# Fitting an antibody to a phage tail protein

How can a binder cover exposed nonpolar side chains without stranding the charges beside them? This site on a Bacteroidota phage tail protein poses that problem: its helices display aromatic rings and a proline, while its strands mix hydrophobic residues with acids and lysines. Our binder is an antibody Fv. All structures and binding outcomes here are computed predictions, not laboratory measurements.

Target: MTSKRYYISLDDKIIGTTELEKADAPMGIVFGQIQFNDIIFGYDFFKKYCLENIIELADSYPEDKFISTRTIEKLKVINEKGIEIKSKGNQVSGMDGDEFEITLEGVAYPFFEEEFPHHVTAYNDQFKESE

Starting design: VH: EVQLLESGGGLVQPGGSLRLSCAASGFTLDDYSGSWVRQAPGKGLEWVSSIFDDEGPTYYADSVKGRFTISRDNSKNTLYLQMNSLRAEDTAVYYCARDDGNGGGYGYAMDVWGQGTTVTVSS VL: QAVLTQPASLSASPGASASLTCTLRSGKLTEFLTIYWYQQKPGSPPQYLLRYSFYFRKQQGSGVPSRFSGSKDASANAGILLISGLQSEDEADYYCMIDKFGLAVFGGGTKLTVL

Predicted complex (target, then binder):
Amino acid sequence: MTSKRYYISLDDKIIGTTELEKADAPMGIVFGQIQFNDIIFGYDFFKKYCLENIIELADSYPEDKFISTRTIEKLKVINEKGIEIKSKGNQVSGMDGDEFEITLEGVAYPFFEEEFPHHVTAYNDQFKESE
Amino acid sequence: EVQLLESGGGLVQPGGSLRLSCAASGFTLDDYSGSWVRQAPGKGLEWVSSIFDDEGPTYYADSVKGRFTISRDNSKNTLYLQMNSLRAEDTAVYYCARDDGNGGGYGYAMDVWGQGTTVTVSS
Amino acid sequence: QAVLTQPASLSASPGASASLTCTLRSGKLTEFLTIYWYQQKPGSPPQYLLRYSFYFRKQQGSGVPSRFSGSKDASANAGILLISGLQSEDEADYYCMIDKFGLAVFGGGTKLTVL
């Protein structure tokens, strides 16, 4: 399996990677699991970061250490050629002791098809008849 | 107040032509994709055509391809449907709708609908 | 022929729940395929209710009561619109729709009767 790797930058520092392995291709949405490069990144980090930067949370459940952010303007996702995956918004969501996920919403065409042709193909393949 | 208002319906003979208009108010049409959806008397909804931005692709149902043309005039904030070679089976209420424009792609959460304009194709 | 199949009619009692199905006839309904739902009352244009996929869980149209919800049944290859606490004003035609990458496709619709 050949998968692309994307770098997640926050305040111009790389905090982890993702494969952006899931998509809603017609809507211009890509998302995937985050592999953080430091154990410090988790519920407490993002809760504090969003509070300090006045970023609204979509959800927070402190008892479960679950958090879901709204768009973090200083968070960027960059491909291996150094090109930012531009979007209308992003979300970090997850729970300590489990997985964190990054979502990019509103990635425009034709860039989406150029960067993620496999997601476009996979979407169209779901309508092919099974044997 | 966000509104869509269709006009241009009427009675026309088979083989004739008609142009529907959909005037948008309360929002800027060029930020959104637009669609036409029709409903024959006593029948379900049938998607007809969509246009996905100023220079984006247009799409048509097989039943109307080659006969109908969707277009927009962003300076007039208006969506159009040119209908040629009309047939009896084109008789329907024609609704225009906008999608919510949430993604950078081809969304279809037709979140605003007009009241419809009636097209009757009859001898 | 039909890409999406809906039962033609469904009846349920006030206060009960109704489960409206939308079956993808060809291909495989994945958790990431968005299914859109619309309500149409007699003499009125359709109204957007909600859309459902893994990504769009619990997203509603403006002014839509929370007793409307979406889900999927992978084993039946179908989307589901659940209406709980049925009220007489829920009596309407309900349409599902999918996006075949630029081509919108409606189901045939289900007439829900509340009696």

Numbering is sequential along each chain. Each mutant is made from the current lead, initially the starting design, and compared with it.

## Mutant 1

Problem: Light-chain Lys28 shares a backbone hydrogen bond with target Gln126, and light-chain Leu33 rests against target Tyr123, Gln126 and Phe127. Does Lys28Asp+Leu33Asn make a weaker binder?

Solution: Yes, it is predicted to be weaker. No reliable pose emerges. A polar amide may suit the aromatic patch poorly, though either mutation could be responsible.

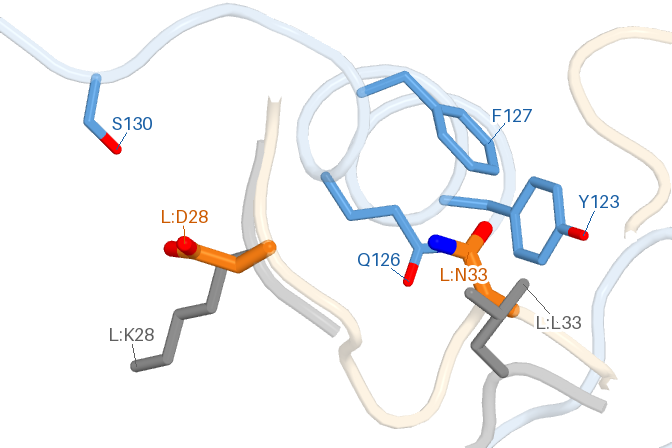
Light-chain Lys28Asp+Leu33Asn overlaid on the earlier pose, with old side chains gray, new ones orange and target Tyr123, Gln126 and Phe127 blue. Only one of the repeated predictions is pictured each time, with dashes for its possible hydrogen bonds; a bond that most other predictions lack is treated as absent in the text.

## Mutant 2

Problem: Heavy-chain Gly103 grazes target Met27, light-chain Ser26 grazes target Phe127, and light-chain Lys100 lies against that ring. Does heavy-chain Gly103Ile + light-chain Ser26Asn+Lys100Ile bind more tightly than the current lead?

Solution: No; predicted binding is weaker. The binder's placement is uncertain, so contacts cannot explain why.

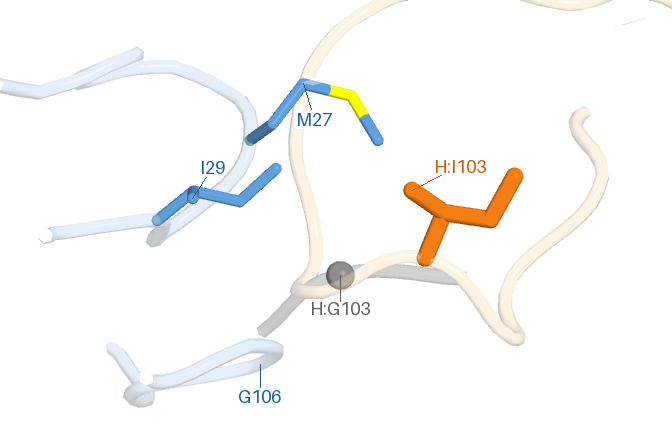
Heavy-chain Gly103Ile overlaid on the earlier pose near target Met27, Ile29 and Gly106.

## Mutant 3

Problem: Light-chain Thr30 hydrogen-bonds to target Gln126. Light-chain Tyr55 covers target Ile29 and Thr103 and hydrogen-bonds to Glu105. Does Thr30Asn+Tyr55Glu weaken binding?

Solution: Yes, the prediction says it does. Without a dependable pose, repulsion between the new glutamate and target Glu105 is only a plausible guess.

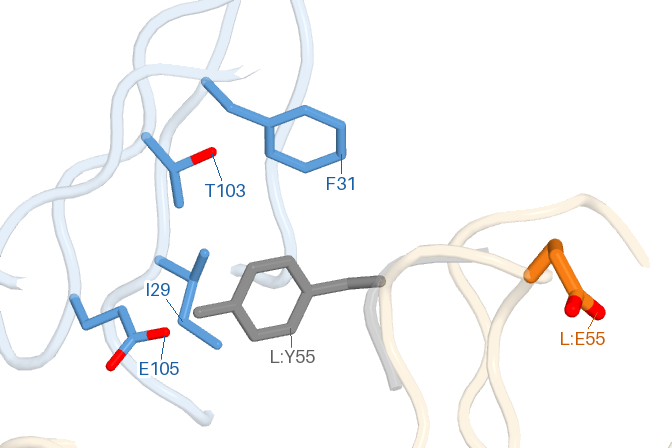
Light-chain Tyr55Glu overlaid on the earlier pose near target Ile29, Thr103 and Glu105.

## Mutant 4

Problem: Heavy-chain Gly103 skims target Met27, while light-chain Lys28 and Lys100 meet target Gln126 and Phe127, respectively. Does Gly103Asp+Lys28Tyr+Lys100Ile make a weaker binder?

Solution: Yes, computed binding is weaker. The complex is too uncertain to reveal a cause.

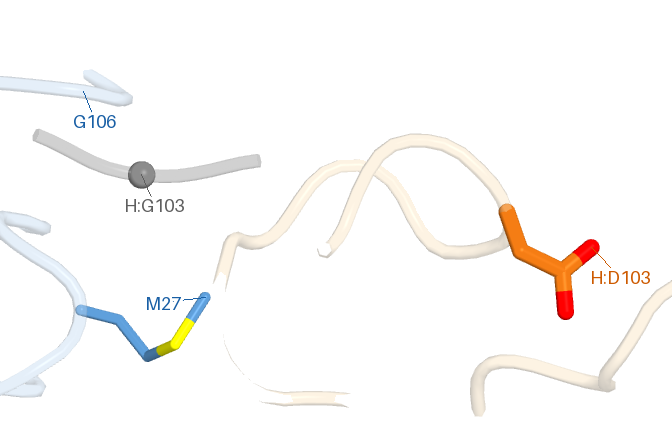
Heavy-chain Gly103Asp overlaid on the earlier pose near target Met27 and Gly106.

## Mutant 5

Problem: Heavy-chain Asn102 and light-chain Gly27 only brush the target, whereas light-chain Thr34 hydrogen-bonds to target Asp24. Does Asn102Tyr+Gly27Gln+Thr34Lys bind more tightly?

Solution: No; modelled binding is weaker, with no trustworthy pose. Lysine complements aspartate's charge but may be too long to replace a short hydroxyl side chain.

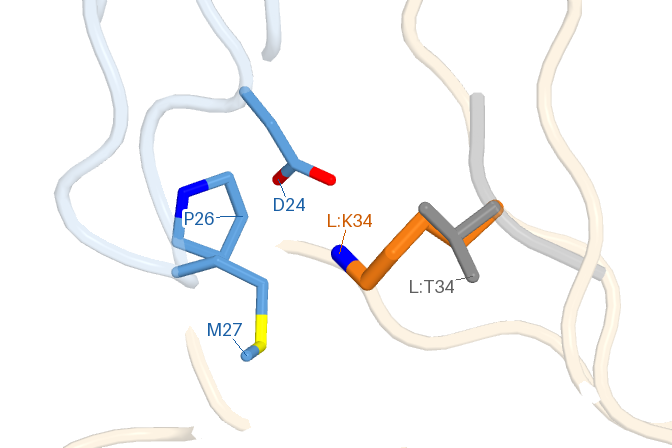
Light-chain Thr34Lys overlaid on the earlier pose near target Asp24, Pro26 and Met27.

## Mutant 6

Problem: Light-chain Leu29 has no lasting target contact. Light-chain Asp99 touches target Pro26 and hydrogen-bonds through its backbone to Tyr123. Does Leu29Met+Asp99Asn weaken binding?

Solution: No, it strengthens predicted binding, and this mutant becomes the current lead. Met29 makes no steady contact, and Asn99 keeps the backbone bond. No new contact explains the gain, though shedding a charge at the interface may make burial easier.

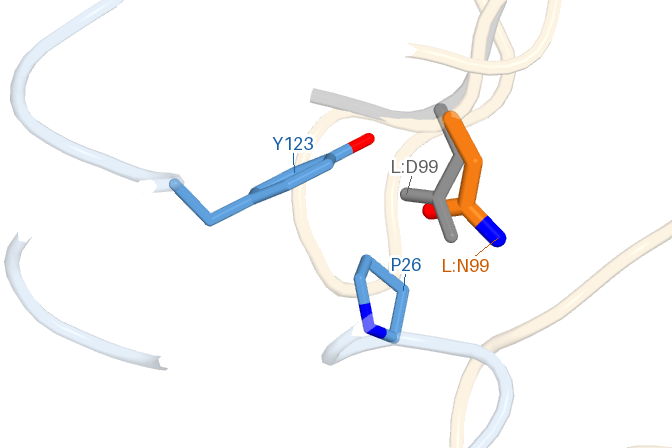
Light-chain Asp99Asn beside target Pro26 and Tyr123.

## Mutant 7

Problem: Light-chain Thr30 hydrogen-bonds to target Gln126, and light-chain Phe101 nestles among target Ala25, Pro26, Tyr109, Val120 and Tyr123. Does Thr30Asp+Phe101Gly make a weaker binder?

Solution: Yes, far weaker by prediction. No convincing pose remains. Removing the ring probably empties a hydrophobic pocket, and the added acid may contribute.

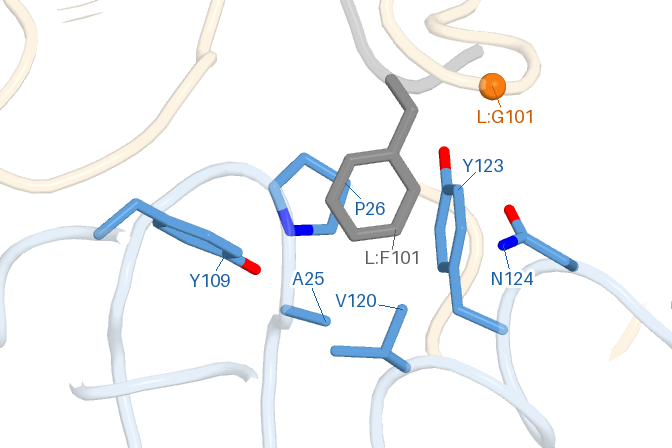
Light-chain Phe101Gly among target Pro26, Tyr109, Val120 and Tyr123.

## Mutant 8

Problem: Light-chain Phe32 leans on target Lys22 and Phe31, while light-chain Phe101 fills the pocket. Does Phe32Gly+Phe101Gly bind more tightly?

Solution: No; predicted binding is weaker. Both glycines make only glancing contact. A new hydrogen bond from light-chain Tyr55 to target Asp24 apparently cannot repay the lost packing.

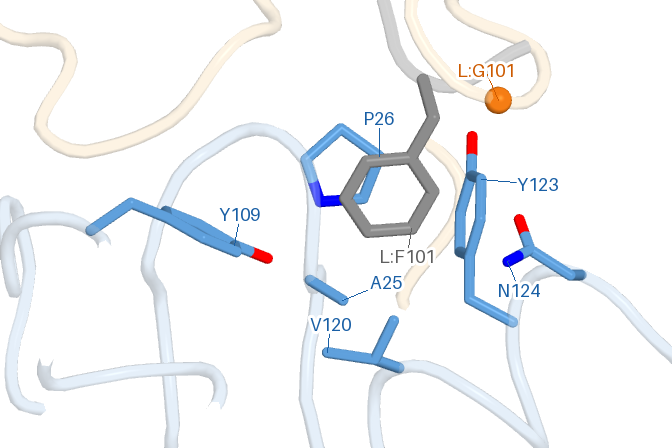
Light-chain Phe101Gly near target Pro26, Tyr123 and Asn124.

## Mutant 9

Problem: Heavy-chain Gly101 grazes target Lys88. Light-chain Phe32 covers target Lys22 and Phe31, and light-chain Thr34 hydrogen-bonds to target Asp24. Does Gly101Asn+Phe32Gly+Thr34Ser weaken binding?

Solution: No, it strengthens computed binding, and all three mutations join the current lead. Heavy-chain Asn101 has no stable contact. In the light chain, Ser34 keeps the Asp24 bond, Glu31 gains a salt bridge to target Lys22, and Gly27 gains a backbone bond with target Lys128. Glycine at position 32 may let this loop, CDR-L1, settle differently, but its effect is not isolated.

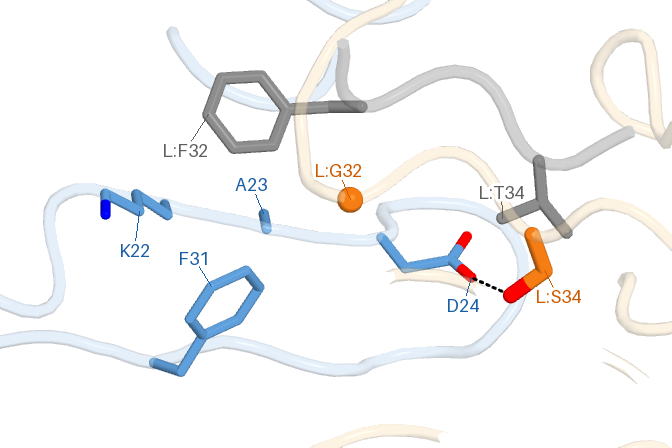
Light-chain Phe32Gly+Thr34Ser beside target Lys22, Asp24 and Phe31.

## Mutant 10

Problem: Light-chain Leu33 contacts target Tyr123, Gln126 and Phe127, and light-chain Lys100 also meets Phe127. Does Leu33Tyr+Lys100Arg make a weaker binder?

Solution: Yes, it is predicted to be much weaker. Both new residues reach Phe127, but Tyr33 loses Tyr123. Despite added packing elsewhere, light-chain Gly27 and Lys28 lose their backbone bonds to the target, suggesting that extra bulk displaces CDR-L1.

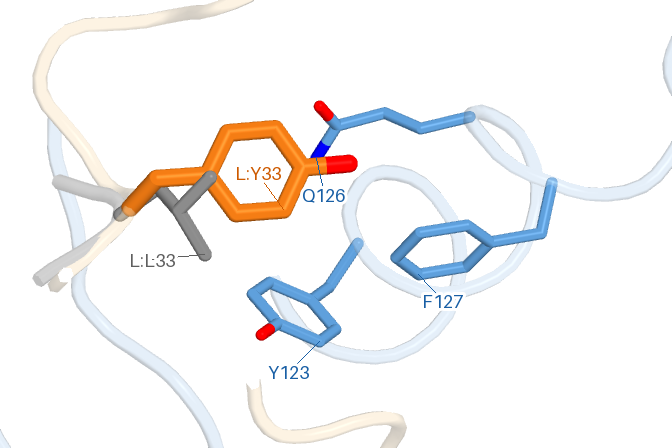
Light-chain Leu33Tyr beside target Tyr123, Gln126 and Phe127.

## Mutant 11

Problem: In the light chain, Thr30 holds target Gln126 through backbone and side chain, Ile35 has no regular target contact, and Phe101 occupies the pocket. Does Thr30Asn+Ile35Val+Phe101Gly bind more tightly?

Solution: No; modelled binding is far weaker. Asn30 and Gly101 scarcely reach the target, and the backbone bonds of light-chain Gly27 and Lys28 disappear. Two anchors seem to fail together.

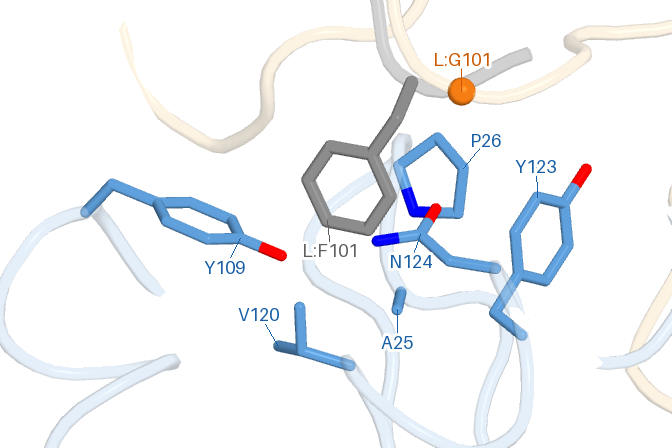
Light-chain Phe101Gly near target Tyr109, Tyr123 and Asn124.

## Mutant 12

Problem: Heavy-chain Tyr108 brushes target Met27. Light-chain Arg57 lies against target Thr103 and forms a salt bridge with Glu105. Does Tyr108Leu+Arg57Asn weaken binding?

Solution: No, predicted binding strengthens, and both mutations enter the current lead. Leu108 makes no persistent contact, while Asn57 hydrogen-bonds to target Asp24. That compact bond may be worth more than a flexible salt bridge, although Leu108 could help indirectly.

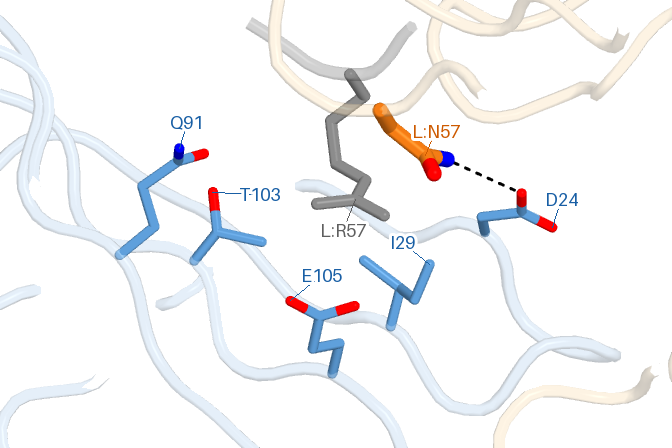
Light-chain Arg57Asn with target Asp24, Thr103 and Glu105.

## Mutant 13

Problem: Light-chain Asn99 contacts target Pro26 and Tyr123, next to the pocket holding light-chain Phe101. Does Asn99His+Phe101Met make a weaker binder?

Solution: Yes, computed binding is far weaker. His99 preserves those contacts, but Met101 leaves the pocket for target Asn124, making the vacancy the likelier cause.

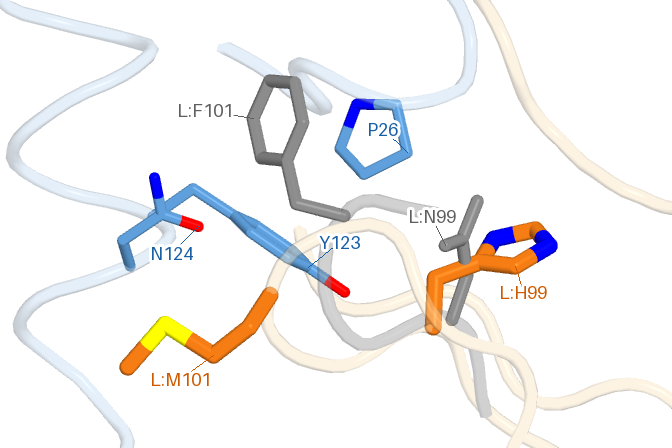
Light-chain Asn99His+Phe101Met near target Pro26, Tyr123 and Asn124, with the old binder overlaid on the new pose.

## Mutant 14

Problem: Light-chain Thr30 grips target Gln126, and light-chain Phe101 spans the pocket. Does Thr30Gln+Phe101Val bind more tightly?

Solution: No; binding is expected to be weaker. Gln30 trades its side-chain bond to Gln126 for one to the backbone of target Ala122, and light-chain Asn57 loses target Asp24. Val101 merely skims target Pro26 and Asn124, probably being too short.

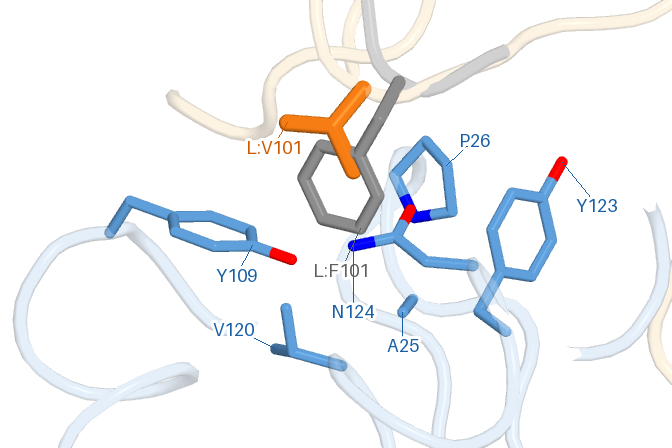
Light-chain Phe101Val near target Pro26, Tyr123 and Asn124.

## Mutant 15

Problem: Heavy-chain Gly104 grazes target Tyr109, one wall of the pocket around light-chain Phe101. Does Gly104Phe+Phe101Leu weaken binding?

Solution: Yes, it is predicted to. Phe104 adds packing on target Lys88, Gly106 and Ala108 and a backbone bond with Tyr109. Leu101 retains target Ala25, Pro26 and Tyr123 but misses Tyr109 and Val120. The additions apparently cannot offset a partly filled pocket.

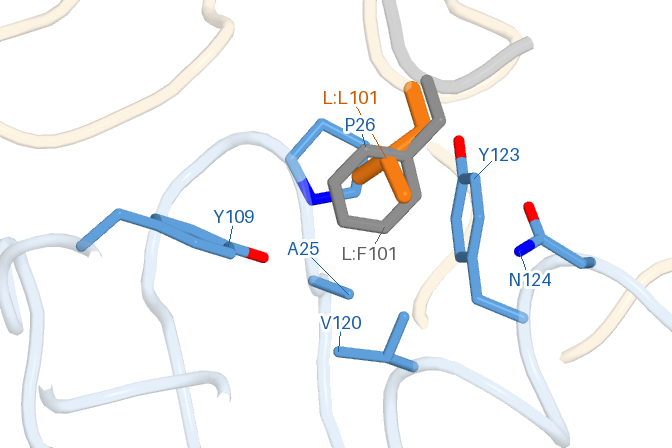
Light-chain Phe101Leu among target Ala25, Pro26, Tyr109, Val120 and Tyr123.

## What this target wants

The best design is mutant 12, predicted to bind far better than the start. It carries heavy-chain Gly101Asn+Tyr108Leu and light-chain Leu29Met+Phe32Gly+Thr34Ser+Arg57Asn+Asp99Asn.

Final design: VH: EVQLLESGGGLVQPGGSLRLSCAASGFTLDDYSGSWVRQAPGKGLEWVSSIFDDEGPTYYADSVKGRFTISRDNSKNTLYLQMNSLRAEDTAVYYCARDDNNGGGYGLAMDVWGQGTTVTVSS VL: QAVLTQPASLSASPGASASLTCTLRSGKMTEGLSIYWYQQKPGSPPQYLLRYSFYFNKQQGSGVPSRFSGSKDASANAGILLISGLQSEDEADYYCMINKFGLAVFGGGTKLTVL

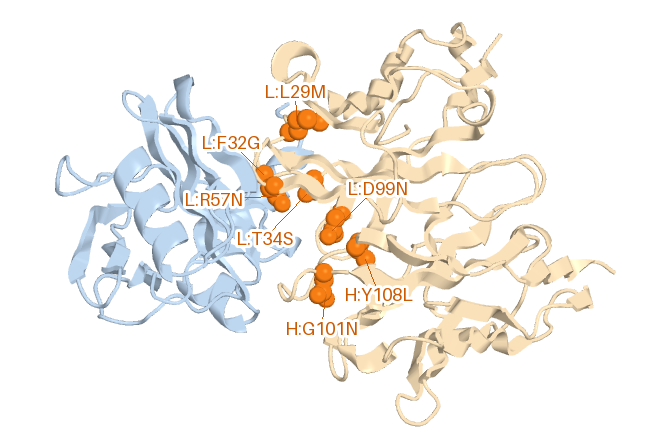
The whole final complex, with the target pale blue, the binder pale orange and side chains that differ from the start as orange spheres.

The predictions favor an interface carried mainly by the light chain. Its Phe101 fills the pocket between target Pro26, Tyr109 and Tyr123, and its Leu33 offers a medium-sized nonpolar side chain to target Tyr123 and Phe127. Its Thr30 hydrogen-bonds to target Gln126. Every mutant altering these three positions fares worse, though always with other mutations present.

Around them, the predictions favor small neutral polar residues: light-chain Ser34 and Asn57 facing target Asp24, and light-chain Asn99 beside target Pro26. Light-chain Glu31 supplies an acid for target Lys22, and neighbouring position 32 needs no ring. Backbone bonds link CDR-L1 to target Gln126, and heavy-chain Tyr106 and Gly107 to target Pro26.

On this evidence, avoid smaller or nonaromatic residues at light-chain 101, polar or bulkier ones at 33, a long cation at 34, and an acid facing target Glu105. Extra contacts elsewhere should not be expected to replace a lost anchor.